# Designing a minibinder for a Bacteroidaceae BACON domain-containing protein

The target is a BACON domain-containing protein from Bacteroidaceae: MLISFFVSALMVACSDPDCLNRTDISDDRPEDMMEIKDCIHLSGHEVVFDNTANIDTITTGSNIWYFTGLVDYDTYEGIYTFTSDSQEDERIFQYYWISYRKIGLNTIQIIVKENLTYYSRKIKLEVCSGNFYDHISIIQKGLSK

The starting minibinder is: DDAYDEMASYFLYALRKAVRRRRGGGTVTIRLTRDDARERDAIADRFRDGELSFEDAIRELRRLAEKILARLQ

Predicted starting complex, target first:
Amino acid sequence: MLISFFVSALMVACSDPDCLNRTDISDDRPEDMMEIKDCIHLSGHEVVFDNTANIDTITTGSNIWYFTGLVDYDTYEGIYTFTSDSQEDERIFQYYWISYRKIGLNTIQIIVKENLTYYSRKIKLEVCSGNFYDHISIIQKGLSK
Amino acid sequence: DDAYDEMASYFLYALRKAVRRRRGGGTVTIRLTRDDARERDAIADRFRDGELSFEDAIRELRRLAEKILARLQ
């Protein structure tokens, strides 16, 4: 049929094998996307900080996952970041008030700067493994009035 | 809220794919225009209201993502 077995494998699994090119949505196979099982196993999906500079961690049940970027909810429109950089252990990714990295393949370290405003701020940090995407909501409170 | 969260996830994925096709390595940052954000939300509304099938909503999000990236050069 089509073109050899190799082409068929690409069409089934995704045109790109890593999660930065997840079974791309252009394949028009939303049912396949809905059947994707959790293969990351984040220990939690939300981290809430007070207004101080702080550090916390989330763990994974898998060694095979990647940061894909984040969404900053500071405005209605949102600010979206996307990374395609290599993700060596302990490499730090930075965006405005948050830094994050892998430690030992199974730990996500999240570091936040002090929030000197009176408003909470929120970022959704996204991870992927193969066709599975997941996120961590990171919320930092502002100063008490 | 369920429909908005679900569509937001697929929109993020569509944006990510569009970014990869149009840029080199590194980190890319995008701020949507207000009109783009309204269009994103309107797709989610139509999906929630049953005016778009899931497959058609995904196509609309993909089209929006490609439009945004084509404009940013």

Nothing here is measured; every structure and outcome is a prediction.

## The first helix and the paired strand

What does Arg16Tyr/Arg31Ala in the binder mean for binding? Predicted binding falls sharply. Arg16 originally lies against target Leu20 and Phe82 and forms a salt bridge with Glu126, while binder Arg31 rests on target Ile79. The variant cannot be placed reliably, and neither swap can be blamed alone. The start remains the working design, which changes only when a step improves on it.

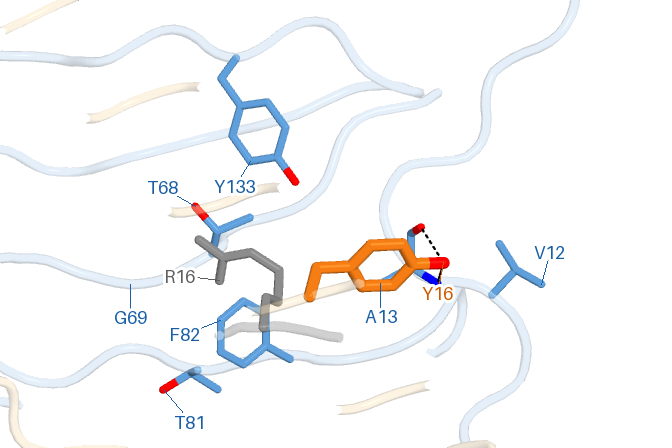
Arg16Tyr, with the old side chain gray, the new one orange and target residues, including Phe82 and Tyr133, blue. In every panel, a dashed line is a polar contact in that particular model; some don't hold up in repeat predictions, and the text doesn't count them.

How would binding shift with Arg20Leu/Ile30Phe? It would probably weaken greatly, and no dependable pose emerges. Leucine cannot reproduce an arginine side chain's hydrogen bond to target Asn21. Binder Ile30 pairs its backbone with target Tyr80 and touches Phe82, where a bulkier ring may fit poorly.

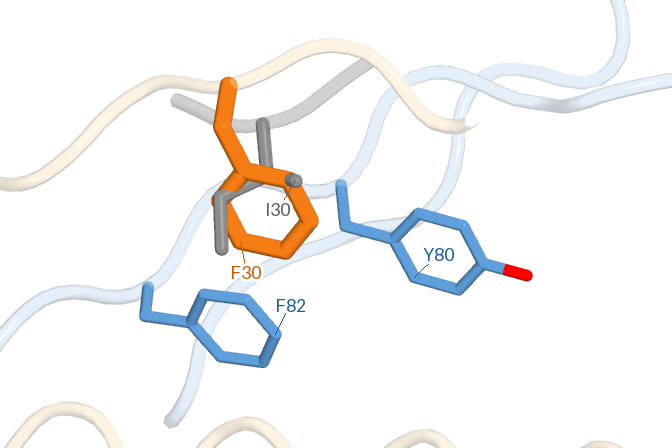
Ile30Phe, overlaid on the earlier pose beside target Tyr80 and Phe82.

Does binding survive Phe11Arg intact? No, it is predicted to weaken severely, leaving no clear binding mode. Binder Phe11 sits against target Tyr80, and a flexible, charged side chain is probably a poor substitute for that aromatic contact.

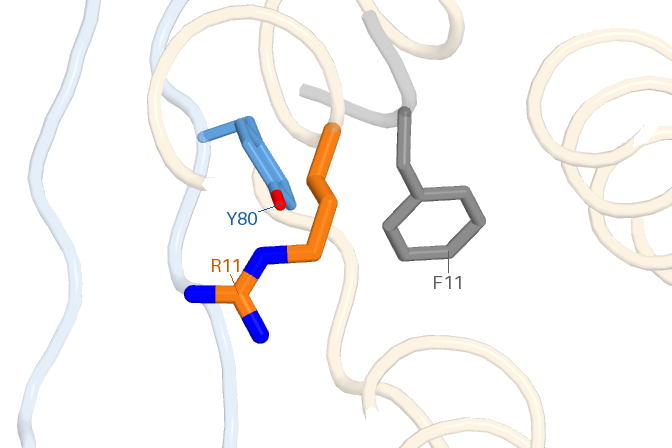
Phe11Arg beside target Tyr80.

What follows from Thr29Ile/Arg62His? Much weaker binding is expected, with the binder's placement uncertain. The strand's Thr29, against target Thr81, loses its hydroxyl. In the third helix, a mostly neutral histidine is unlikely to keep Arg62's salt bridge to target Asp28.

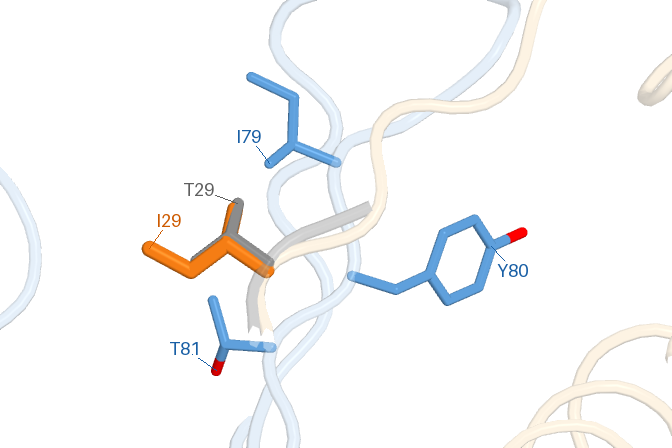
Thr29Ile, overlaid on the earlier pose near target Ile79 and Thr81.

How would binding respond to Arg31Lys? It would probably strengthen, and the swap joins the working design. Lysine keeps the positive charge and the contact with target Ile79. The binder shifts and its Glu55 leaves target Pro30, but the contacts do not explain the gain.

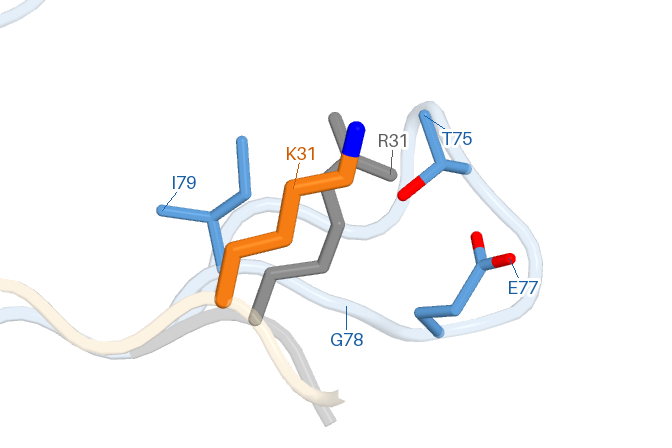
Arg31Lys near target Glu77 and Ile79.

## Across the helices

Does binding hold up under Arg16Ile/Phe54Tyr? No, modelled binding weakens. Isoleucine still touches target Phe82 and Tyr133 but gives up the salt bridge to Glu126. Binder position 54, previously without a steady partner, reaches target Met34 in a shifted pose, yet the pair is a net loss.

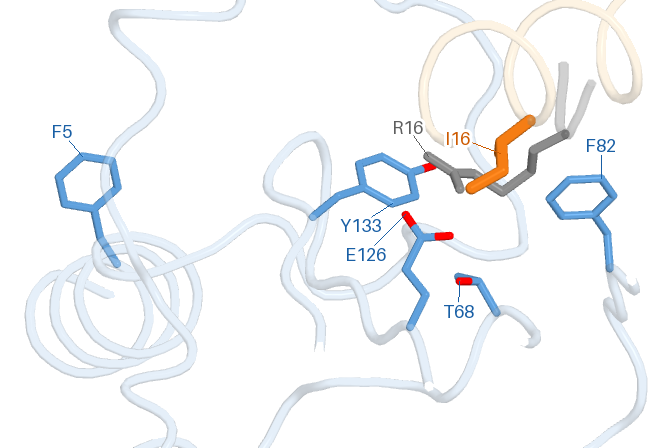
Arg16Ile near target Phe82, Glu126 and Tyr133.

What is the consequence of Ala37Ile/Arg62Glu? Computed binding drops steeply, without a trustworthy pose. Ala37, in the second helix, nestles against target Tyr76 and Glu77, perhaps leaving no room for isoleucine. Binder Arg62 has no steady partner by now, though reversing its charge could also matter.

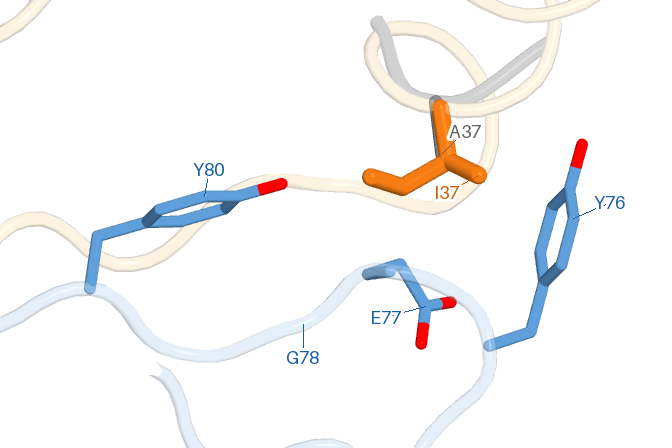
Ala37Ile, overlaid on the earlier pose near target Tyr76 and Glu77.

How would binding change with Tyr13Ser/Phe54Leu? It would likely strengthen, so both swaps are kept. Neither old ring has a lasting contact; the serine only grazes target Asp32, and the leucine stays unengaged. Smaller side chains may let the binder resettle: its Lys17 gains a salt bridge to target Asp32, and its Leu32 a backbone hydrogen bond to target Gly78.

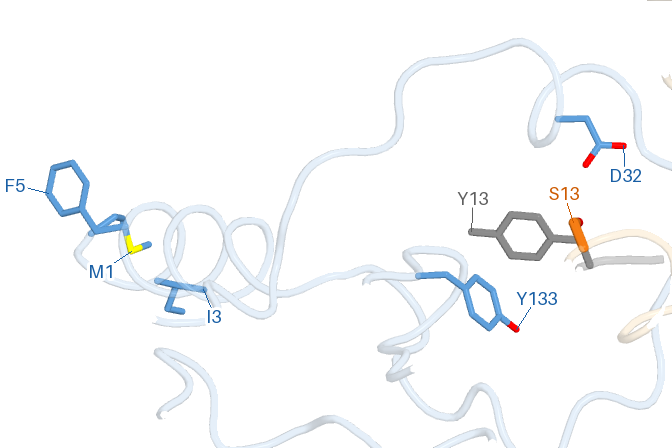
Tyr13Ser near target Asp32 and Tyr133.

Does binding withstand Glu55Arg? Yes, it is predicted to stay about the same, and the swap is not kept. This third-helix position trades target Met33 for Pro30, suggesting that its charge matters little.

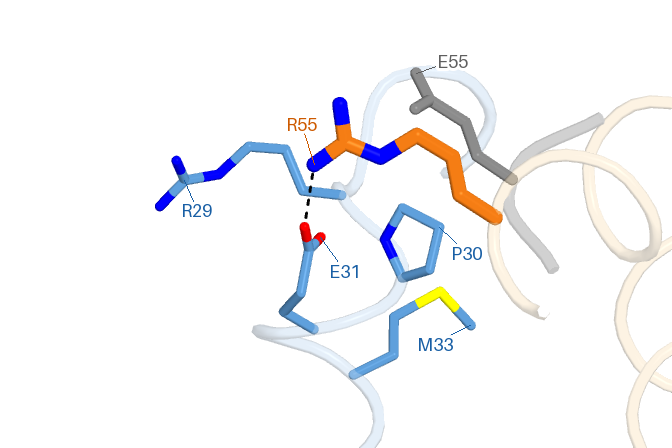
Glu55Arg near target Pro30 and Met33.

## Around target Tyr80, Phe82 and Tyr133

What does Ser13Tyr/Arg16Gln do to binding? It greatly reduces predicted binding. The restored tyrosine meets target Met33 and Tyr133, while glutamine keeps arginine's packing but loses the salt bridge to target Glu126. The recently gained bonds to target Asp32 and Gly78 also vanish, and the added packing apparently does not compensate.

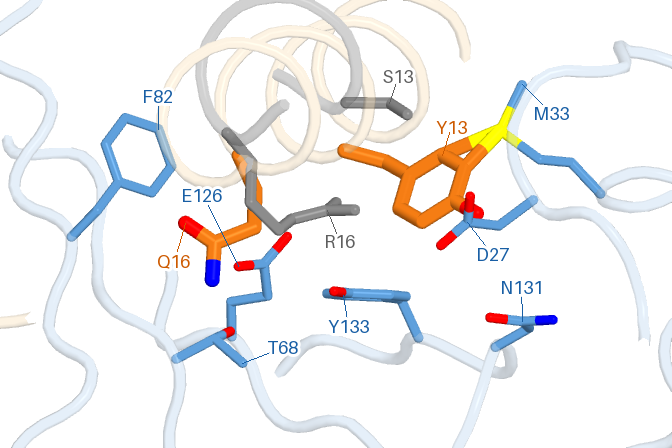
Ser13Tyr/Arg16Gln near target Met33, Phe82, Glu126 and Tyr133.

How would binding fare with Ile30Phe/Leu32Val? It would likely be far weaker. Both positions keep their backbone bonds, and the new ring adds packing against target Tyr80, while valine loses target Glu77. However, binder Phe11 leaves target Tyr80, and binder Leu12 leaves target Val71 and Phe82. The ring may be crowding out the first helix.

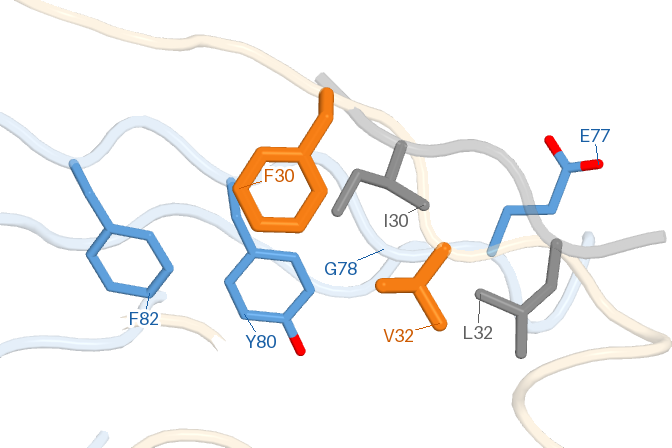
Ile30Phe/Leu32Val near target Gly78, Tyr80 and Phe82.

Does binding survive Ser9Asn/Arg16Gln? Yes, it is predicted to improve, and both swaps enter the working design. Where serine had no steady partner, Asn9 hydrogen-bonds to target Lys124 and engages His135. Binder Asp5 gains salt bridges to target Lys122 and Lys124. Glutamine again gives up target Glu126, which now bonds with binder Ser13, and lies against target Thr68, Phe82 and Tyr133. Since Arg16Gln fares badly alongside Ser13Tyr, its neighbours seem decisive.

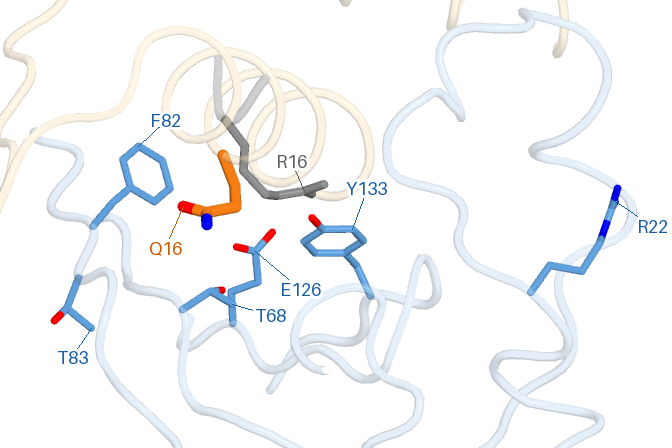
Arg16Gln near target Thr68, Phe82, Glu126 and Tyr133.

What is the effect of Ile30Phe/Arg38Val? Expected binding falls a long way. Binder position 38 gives up only a glancing touch on target Tyr76, but position 30 loses its backbone bond to target Tyr80 and its contact with Phe82. Binder Phe11 again leaves target Tyr80, and binder Asp5 loses its salt bridges, consistent with crowding by the ring.

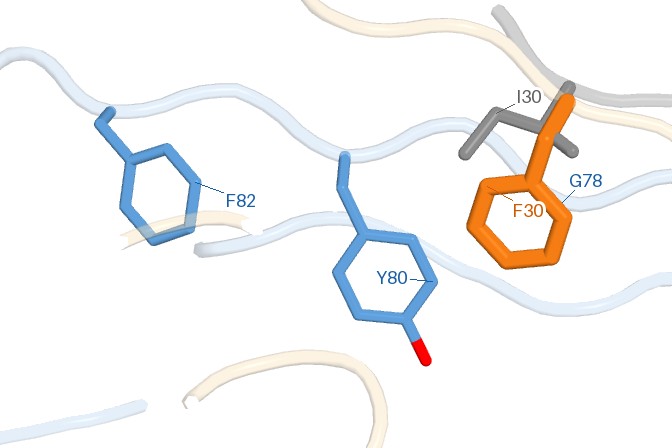
Ile30Phe near target Gly78, Tyr80 and Phe82.

How would binding move with Gly26Tyr/Ile30Glu? It would probably weaken drastically, with no convincing pose. The loop's Gly26 pairs with the backbone of target Ser84 and may need glycine's flexibility. Glutamate also brings a charge to the greasy contact with target Phe82.

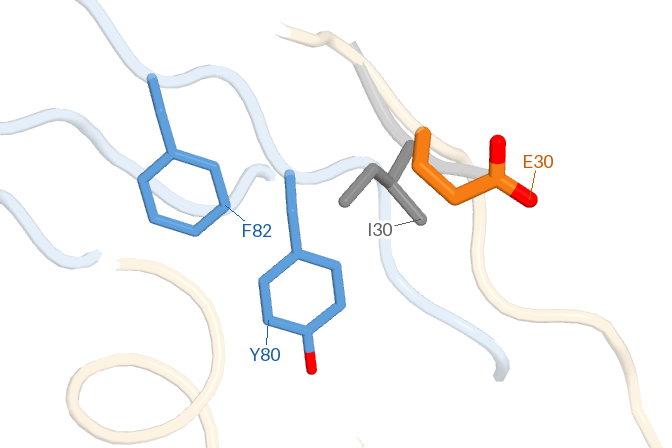
Ile30Glu, overlaid on the earlier pose beside target Tyr80 and Phe82.

## Polar contacts and the neighbouring strand

Is binding preserved with Thr29Gln/Leu54Tyr? No, it is computed to be much weaker. Where threonine only brushes the target strand, glutamine touches Ile79 and hydrogen-bonds to Thr81; the tyrosine skims target Pro30 and Asp32. Losses elsewhere may outweigh this, including binder Asp5's salt bridge to target Lys122 and binder Arg20's hydrogen bond to target Tyr133.

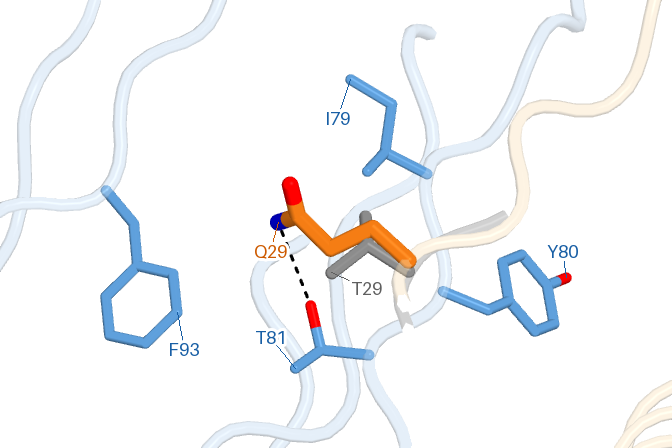
Thr29Gln near target Ile79 and Thr81, with the old binder overlaid on the new pose.

What does Ser13Asp mean for binding? A large loss is predicted. Serine hydrogen-bonds to target Glu126 and His135, whereas aspartate retains only the packing against target Tyr133. Repulsion from the negative charge of target Glu126 is a plausible cause.

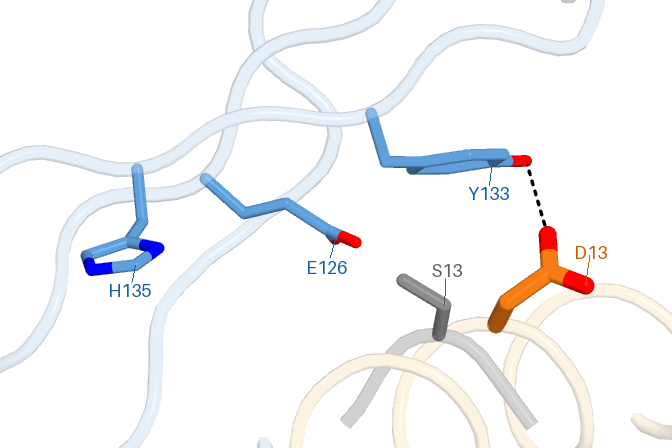
Ser13Asp near target Glu126, Tyr133 and His135.

How would binding shift under Asn9Arg/Arg38Leu? It would likely deteriorate badly, and the complex is left undefined. Binder Arg38 hardly reaches target Tyr76, but binder Asn9 bonds with target Lys124 and His135. A long, positive arginine beside that lysine is the likelier problem, though it is not tested alone.

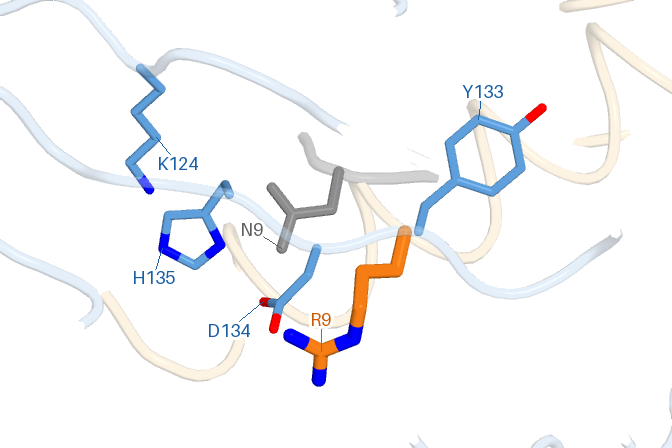
Asn9Arg near target Lys124 and His135.

Does binding come through Lys31Arg/Arg40Lys intact? No, modelled binding weakens sharply, with no reliable placement. The first swap undoes the earlier gain beside target Ile79. The second removes a guanidinium group that hydrogen-bonds to target Tyr80 and the backbone of Tyr76 and Glu77, a network lysine probably cannot span.

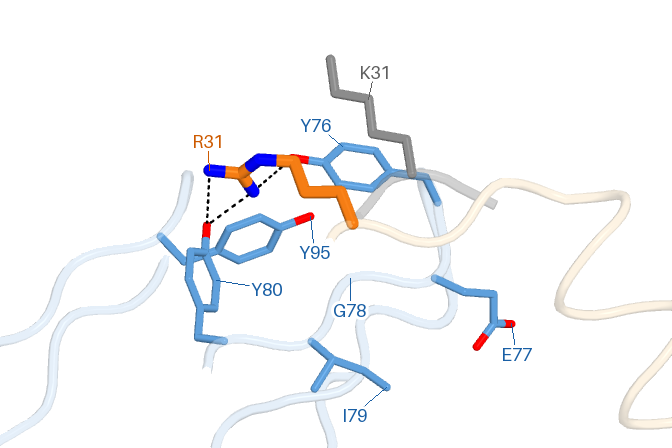
Lys31Arg near target Glu77, Ile79 and Tyr80.

What results from Ile30Val/Arg40Met? Predicted binding is greatly reduced, and no pose is secure. Valine offers less surface to target Phe82, and methionine cannot donate arginine's hydrogen bonds to the target loop. Either loss could be responsible.

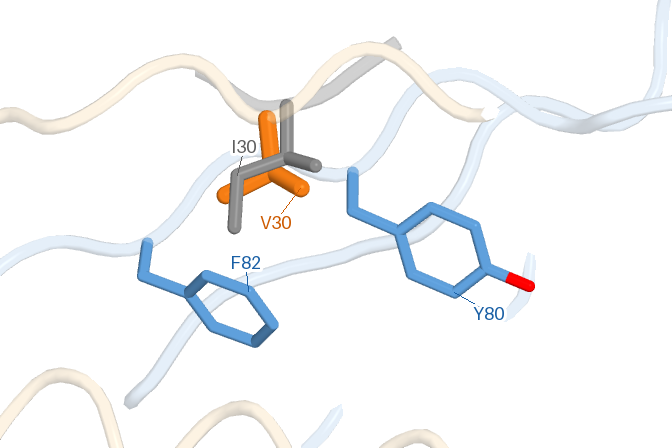
Ile30Val, overlaid on the earlier pose beside target Tyr80 and Phe82.

## The whole interface

Which design comes out best? It carries Ser9Asn/Tyr13Ser/Arg16Gln/Arg31Lys/Phe54Leu and is predicted to bind far better than the start: DDAYDEMANYFLSALQKAVRRRRGGGTVTIKLTRDDARERDAIADRFRDGELSLEDAIRELRRLAEKILARLQ

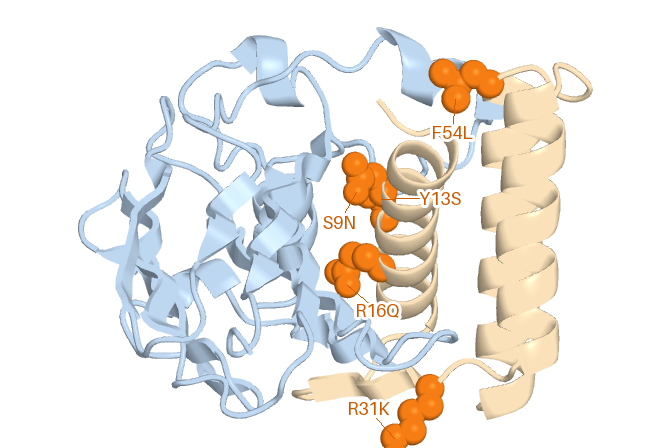
The final complex, with the target pale blue, the binder pale orange and the changed side chains as orange spheres.

What does this target want from a binder? The predictions favor backbone pairing from binder Gly26, Val28, Ile30 and Leu32 to target Ser84, Phe82, Tyr80 and Gly78, respectively. They also favor hydrophobic cover for target Tyr80 and Phe82, supplied by binder Phe11, Leu12, Leu15, Val19 and Ile30.

Around that core, they favor a small hydrogen-bonding serine at binder position 13, Asn9 together with Gln16, and lysine over arginine at 31. Binder Asp5 complements target Lys122 and Lys124, while the binder's Arg34, compact Ala37, Arg40 and Asp41 hold the target loop at Tyr76 and Glu77. Binder position 55 appears more forgiving.

The clearest swaps to avoid are Phe11Arg and Ser13Asp, each predicted to be very costly alone. Every replacement tried for binder Ile30 or Arg40 also fares badly, as does added bulk at 26 or 37, although always alongside another swap.